# Side-chain changes in a minibinder against metallo-beta-lactamase domain-containing protein 1

The target, metallo-beta-lactamase domain-containing protein 1: MADLSRTARVDVLVEGYVRMPQVAGTVSLIRDADRVVIVDPGMVADRDLILRPLRDLGVRPEDVTDVVVSHHHLDHTLNVALFPVVPVHDFQSVIDGDTFTRRAADGVQLAPSIRLLATPGHTPQDITTLVGTPDDVVALTHLWWTEDGPADDPYSHDRDQLRQQRERVLDLATLVVCAHGAPFRPSSATPR

The starting 64-residue minibinder: MRKLTLKELREKFEDFLPSFQKELWDNVNDTGKEPLKALDDFLAWGWENTEKETFEEFFKIYFV

Modelled complex:
Amino acid sequence: MADLSRTARVDVLVEGYVRMPQVAGTVSLIRDADRVVIVDPGMVADRDLILRPLRDLGVRPEDVTDVVVSHHHLDHTLNVALFPVVPVHDFQSVIDGDTFTRRAADGVQLAPSIRLLATPGHTPQDITTLVGTPDDVVALTHLWWTEDGPADDPYSHDRDQLRQQRERVLDLATLVVCAHGAPFRPSSATPR
Amino acid sequence: MRKLTLKELREKFEDFLPSFQKELWDNVNDTGKEPLKALDDFLAWGWENTEKETFEEFFKIYFV
């Protein structure tokens, strides 16, 4: 990733899980200069699970400048209203208040350090957020639920696209923030 | 104690959603504990009142 600046910071606010019938999506914060981005402000048992780690980092909800959603399942979007009316970025749109502006997400730069990638596989409209930090190129993505994959994502709309986009992201990222588990470093054992 | 079909569970969930979403979003300055608990209770109830495969089909429509 030759032109991704390495100036951002990523903090995982909520580590996701799937423990039927309970689910939570990973909620993350990206900061670079005046950009304050929430990724997947989704379902939690208690909103303070999002708000407390933000307070601990000195970030108020009104400081947030952008929201990114990986896709539109409820466990990744349910709590978008905690944040002010700011641009919400998805696969095909920027949604800003009552205004819907279409654009392809792939290659969009929110900042020199923050790039969106179109990564269909789990859903046809999934995106990954790629972030340059001093130590890592971080992929915030639904391509993996956990470090273990699963290899056969039972909810995937297209298994071949999932494999293709997993391989693409593993060529780019040194750290994966997955959708329903702890962040992990890719290895030869990482499911593709 | 008759297990619900997918259609029955979806209908009940879609009846639940509008007031749940409105309550959650109108009250952005509180913890959201009450509506979030109501959602958790709905999911637990659905899990107990459907066959496992039926609940999983329902779940993948809206979650994960």

The site was built largely from target loops. Met20, Pro21, Val23, Met43 and Leu74 offered nonpolar surface, as did the helical residues Leu78 and Ala81, while Asp46 and Arg47 supplied charge. The three-helix binder ended in Val64, whose backbone hydrogen-bonded to target His71, Asp75, His76, His122 and His142.

All structures and binding effects described here were computed, not measured.

## Trial 1: W47V

W47V, in the binder's second helix, scored level with the starting design. Trp47 had rested against target Met20 and Pro21, whereas valine reached only Pro21. Binder Glu56 picked up Met20 and binder Val64 met target Val18, which may have offset the loss. The start remained the working design.

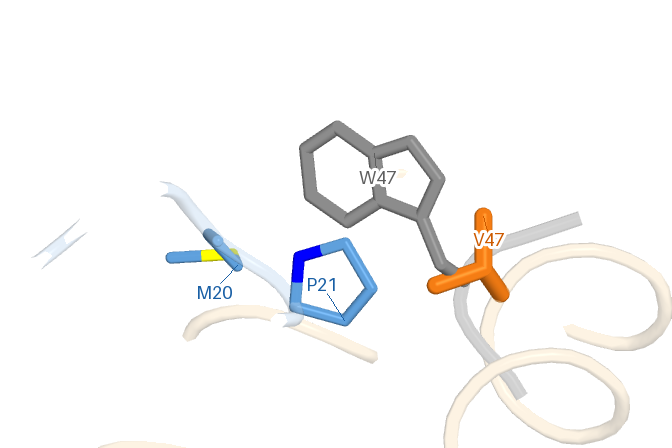
W47V beside target Met20 and Pro21, with the old side chain gray, the new one orange and target residues blue. The close-ups each come from a single predicted structure, whose polar contacts are dashed; the description keeps to bonds found in a majority of the models.

## Trial 2: V28D

V28D, in the loop after the first helix, gave a poorer predicted binder and was dropped. Val28 had lain against target Ala81, and the variant could not be placed reliably. A carboxylate was probably ill suited to alanine's methyl group, which offers nothing in return for displaced water.

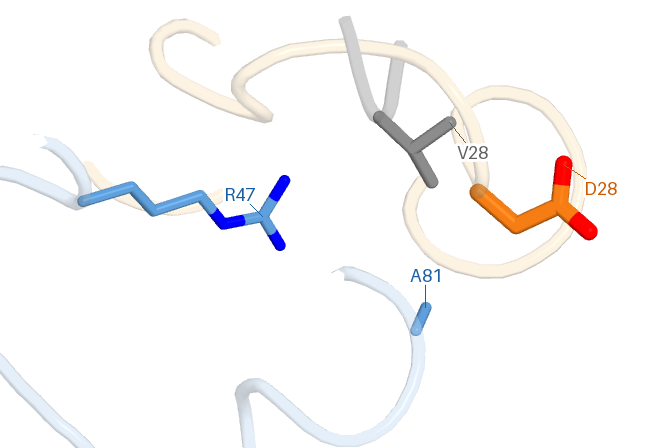
V28D with target Arg47 and Ala81.

## Trial 3: L24F

With L24F in the first helix, the variant scored far below the working design and was discarded. Leu24 had packed against target Arg47 and Leu78 while its backbone hydrogen-bonded to Arg47. No trustworthy pose emerged for phenylalanine. Both residues are hydrophobic, so the likely difficulty was the ring's size and shape.

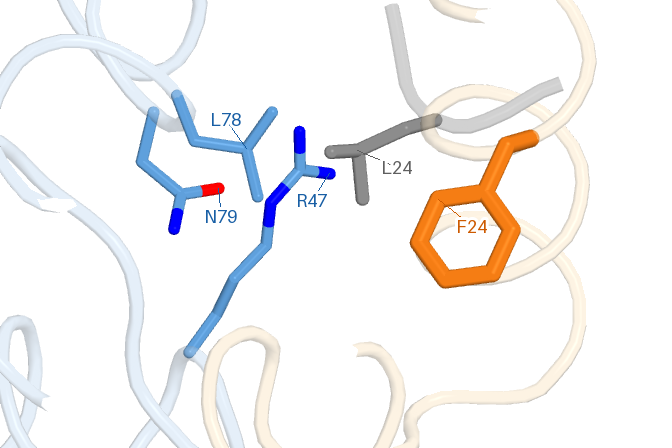
L24F, with the variant laid onto the earlier pose, near target Arg47, Leu78 and Asn79.

## Trial 4: T31F

The loop change T31F was inferior by the score and was not kept. Thr31 had formed a main-chain hydrogen bond with the backbone of target Arg47. Phenylalanine could in principle do the same, but the variant's placement was uncertain. A large nonpolar ring may have been unwelcome along this charged stretch of the target.

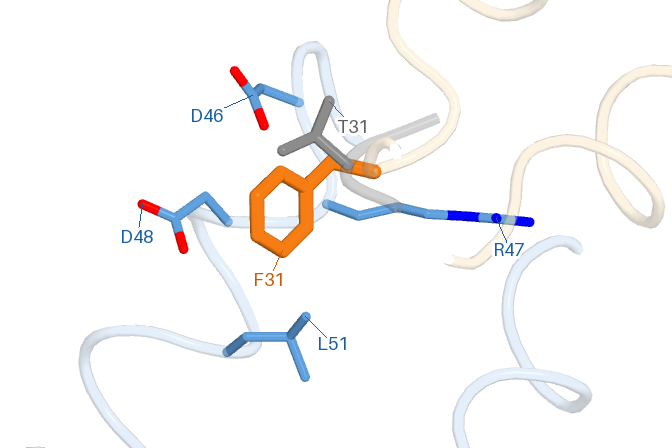
T31F among target Asp46, Arg47, Asp48 and Leu51.

## Trial 5: F63W

Predicted affinity was lower with F63W, next to the binder's C-terminus, so phenylalanine stayed. Phe63 had nestled among target Val23, Met43, Leu74 and Asp75, with its backbone bonded to His73. The model found no dependable arrangement for the variant, suggesting that the larger indole fitted this mostly nonpolar niche poorly.

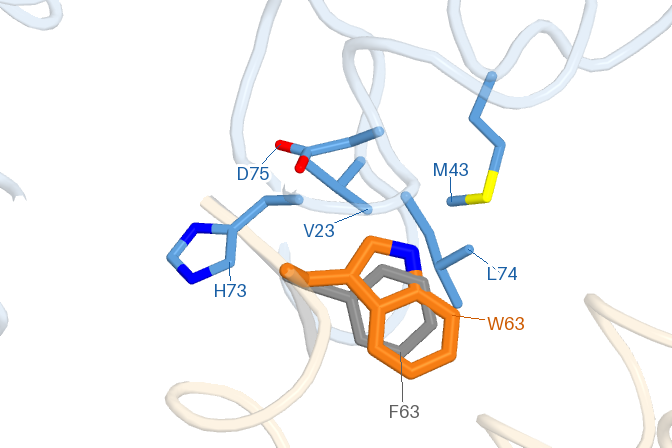
F63W with target Val23, Met43, His73, Leu74 and Asp75.

## Trial 6: V28P

V28P produced a far better predicted binder, which became the working design. Contacts did not explain the gain: valine had packed against target Ala81, while proline only grazed Arg47, Ala81 and Leu82. Proline restricts the backbone, and it may have steadied the loop in which binder Asn27 and Thr31 hydrogen-bonded to target Arg47.

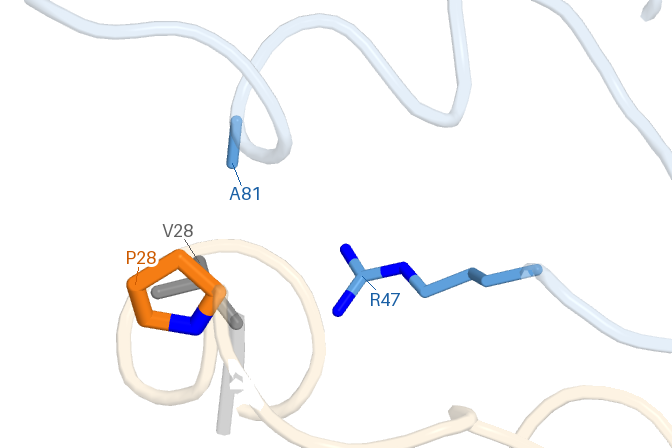
V28P near target Arg47 and Ala81.

## Trial 7: L39D

By the model, L39D in the second helix made the design far less likely to bind, and it was set aside. Leu39 had leaned on target Met43, a natural pairing of hydrophobic side chains. The variant had no reliable pose, but aspartate presumably removed that packing and put a charge against nonpolar surface.

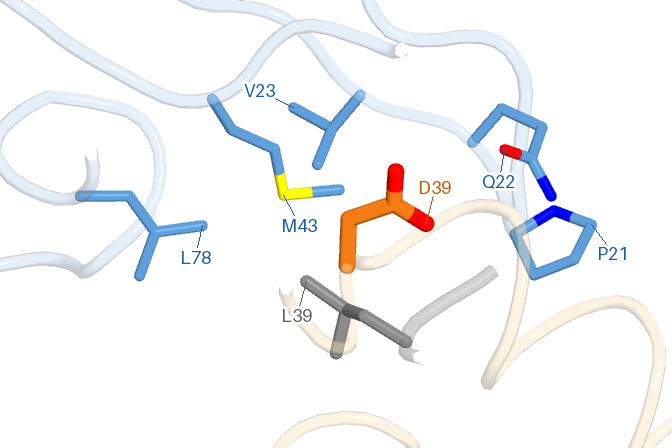
L39D, with the variant superposed on the earlier pose, amid target Pro21, Gln22, Val23, Met43 and Leu78.

## Trial 8: D40R

D40R, also in the second helix, scored above the working design and was carried forward with Pro28. Asp40 had only brushed target Met43. Arginine lay against target Ala45 and hydrogen-bonded to its backbone, while binder Asp30 gained a backbone bond to target Arg47. The longer side chain probably helped by bringing a hydrogen-bond donor within reach of the target's main chain.

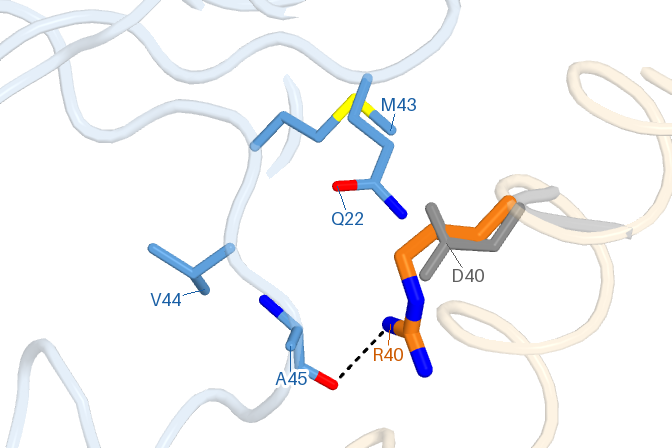
D40R with target Gln22, Met43, Val44 and Ala45.

## Trial 9: F63K

F63K was far inferior by the score and went no further. Lysine gave up the ring's contacts with target Val23, Met43, Leu74 and Asp75, instead touching His73 and forming a main-chain bond with Leu74. Binder Lys60 and Val64 gained hydrogen bonds to target Pro154 and Tyr155, but binder Phe13, Asp30 and Lys33 lost contacts with target Leu74, Arg47 and Asp46, respectively. The phenyl ring thus appeared to seat distant parts of the binder too.

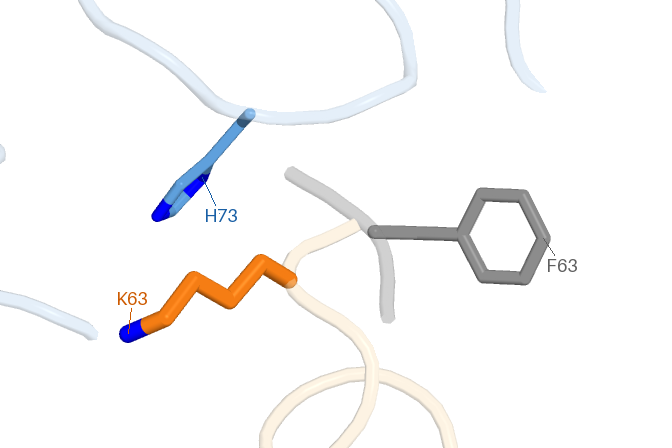
F63K beside target His73, with the old binder laid onto the new pose.

## Trial 10: L24D

L24D made a far poorer predicted binder and was rejected. Aspartate might have paired with target Arg47, yet it held no lasting contact, losing leucine's hold on Arg47 and Leu78. Its neighbors shifted: binder Trp25 moved from target Ala81 to Leu78, which binder Phe20 left, and backbone bonding to Arg47 passed from binder Asn27 to Trp25 and Asp26. Together with L24F, this suggested a need for an aliphatic side chain of about leucine's size.

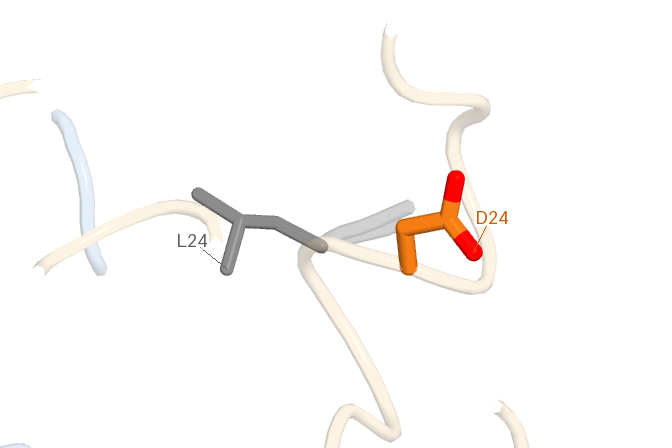
L24D, with the old binder laid onto the new pose and no target residue near enough to draw.

## Trial 11: A44E

A44E, in the second helix, left predicted affinity essentially unchanged and was not adopted. Alanine had scarcely reached target Pro21, whereas glutamate packed against it and hydrogen-bonded to Gln22. The cost of taking water from the carboxylate may have cancelled the benefit.

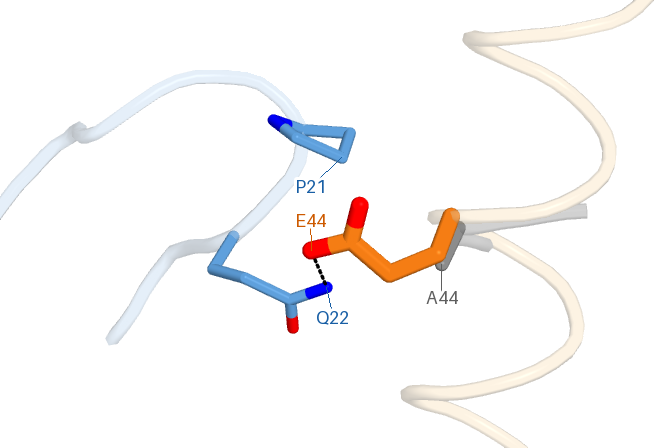
A44E next to target Pro21 and Gln22.

## Trial 12: F20V

Predicted affinity was higher with F20V, in the first helix, and it joined Pro28 and Arg40 in the working design. Phe20 had rested on target Leu78, while valine made no persistent target contact. Binder Leu17, however, now met target Leu74. Removing the ring may have let the helix settle more favorably against the target.

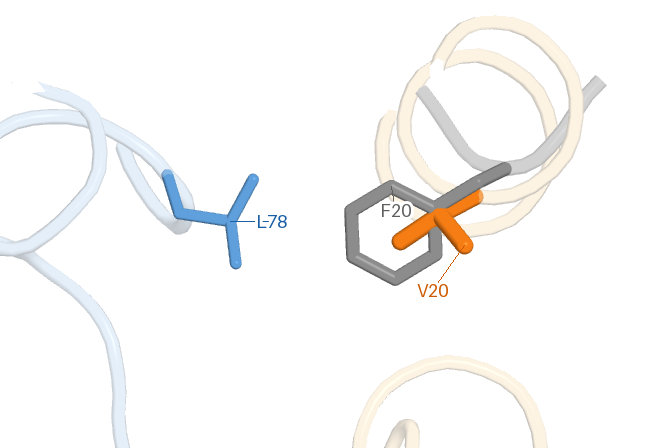
F20V with target Leu78.

## Trial 13: D30S

The loop variant D30S was about as likely to bind as the working design, by the model, so aspartate stayed. Serine retained the backbone bond to target Arg47 and added one from its hydroxyl. The main-chain interaction, common to both residues, seemed to matter more than the side chain.

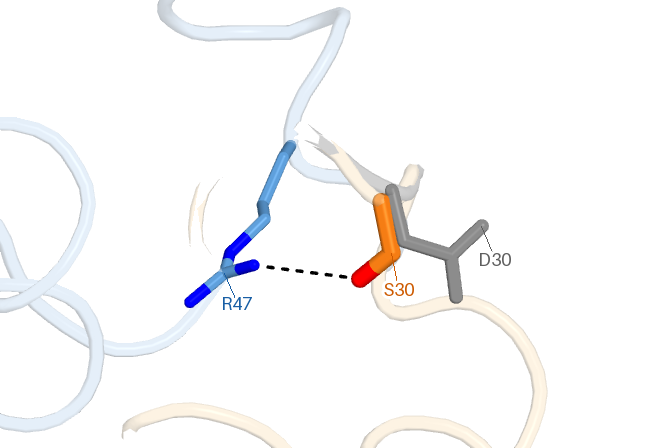
D30S beside target Arg47.

## Trial 14: I61T

I61T, in the third helix, scored on a par with the working design and was left out. The backbone of Ile61 had hydrogen-bonded to target His73, which threonine only skimmed. That bond apparently contributed little, perhaps because binder Phe63 also engaged His73.

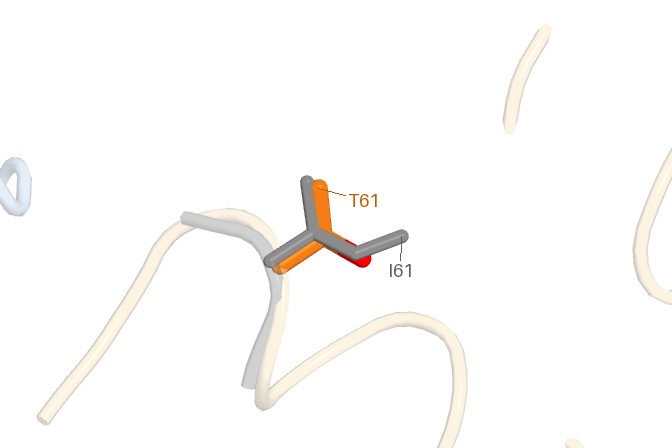
I61T, with no target residue close enough to be shown.

## Trial 15: W47F

W47F yielded a comparable predicted binder, and tryptophan was retained. Phenylalanine preserved the packing against target Met20 and Pro21. Binder Trp25, Glu56 and Val64 gained contacts with target Pro84, Met20 and Val18, respectively, without evident benefit. As with W47V, the full indole seemed dispensable.

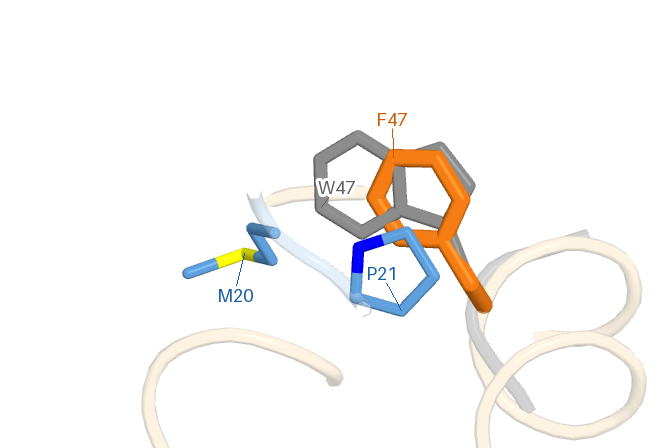
W47F against target Met20 and Pro21.

## Trial 16: T31H

By the score, T31H was neither superior nor inferior, and the working design stood. Histidine kept threonine's main-chain bond to target Arg47 and added packing against Asp48. Its polar ring may have suited these charged surroundings better than phenylalanine's, although T31F had been tested on an earlier design.

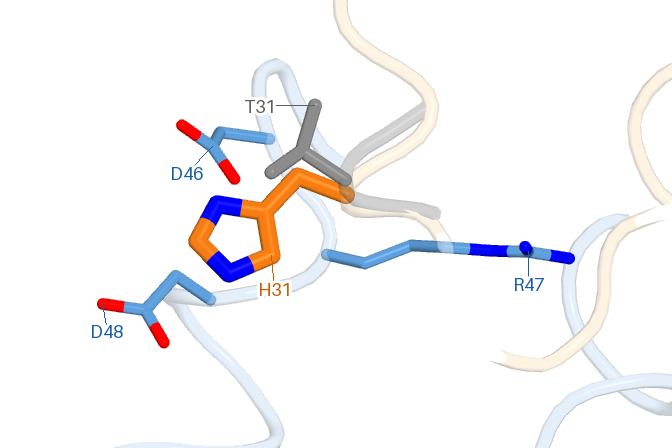
T31H with target Asp46, Arg47 and Asp48.

## The final design and what the target wants

The best design combined F20V, V28P and D40R, and it scored far above the start.

Its sequence: MRKLTLKELREKFEDFLPSVQKELWDNPNDTGKEPLKALRDFLAWGWENTEKETFEEFFKIYFV

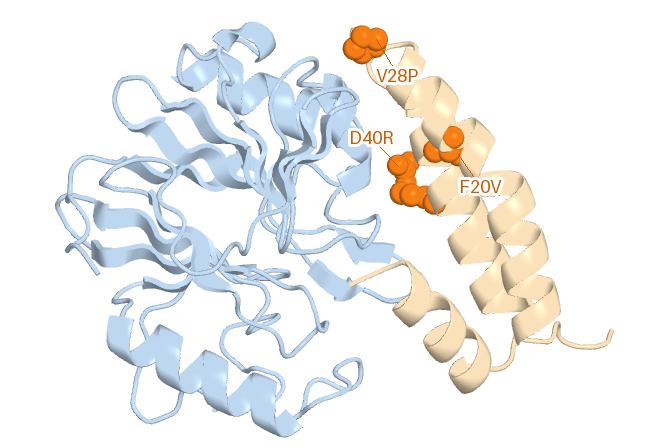
The final complex, with the target pale blue, the binder pale orange and the side chains changed by F20V, V28P and D40R as orange spheres.

The predictions favored well-fitted hydrophobic anchors on the binder: Leu24 against target Arg47 and Leu78, Leu39 against Met43, and Phe63 among Val23, Met43 and Leu74. Around them, the binder's backbone hydrogen-bonded to target Arg47 and, at the C-terminus, to the histidine cluster. The model also preferred proline at binder position 28, arginine at 40 reaching target Ala45, and valine over phenylalanine at 20.

Binder position 47 tolerated smaller nonpolar residues, and extra contacts from positions 30, 31 and 44 brought no predicted gain. The changes to avoid, by these predictions, were aspartate at 24, 28 or 39, lysine or tryptophan at 63, and phenylalanine at 24 or 31.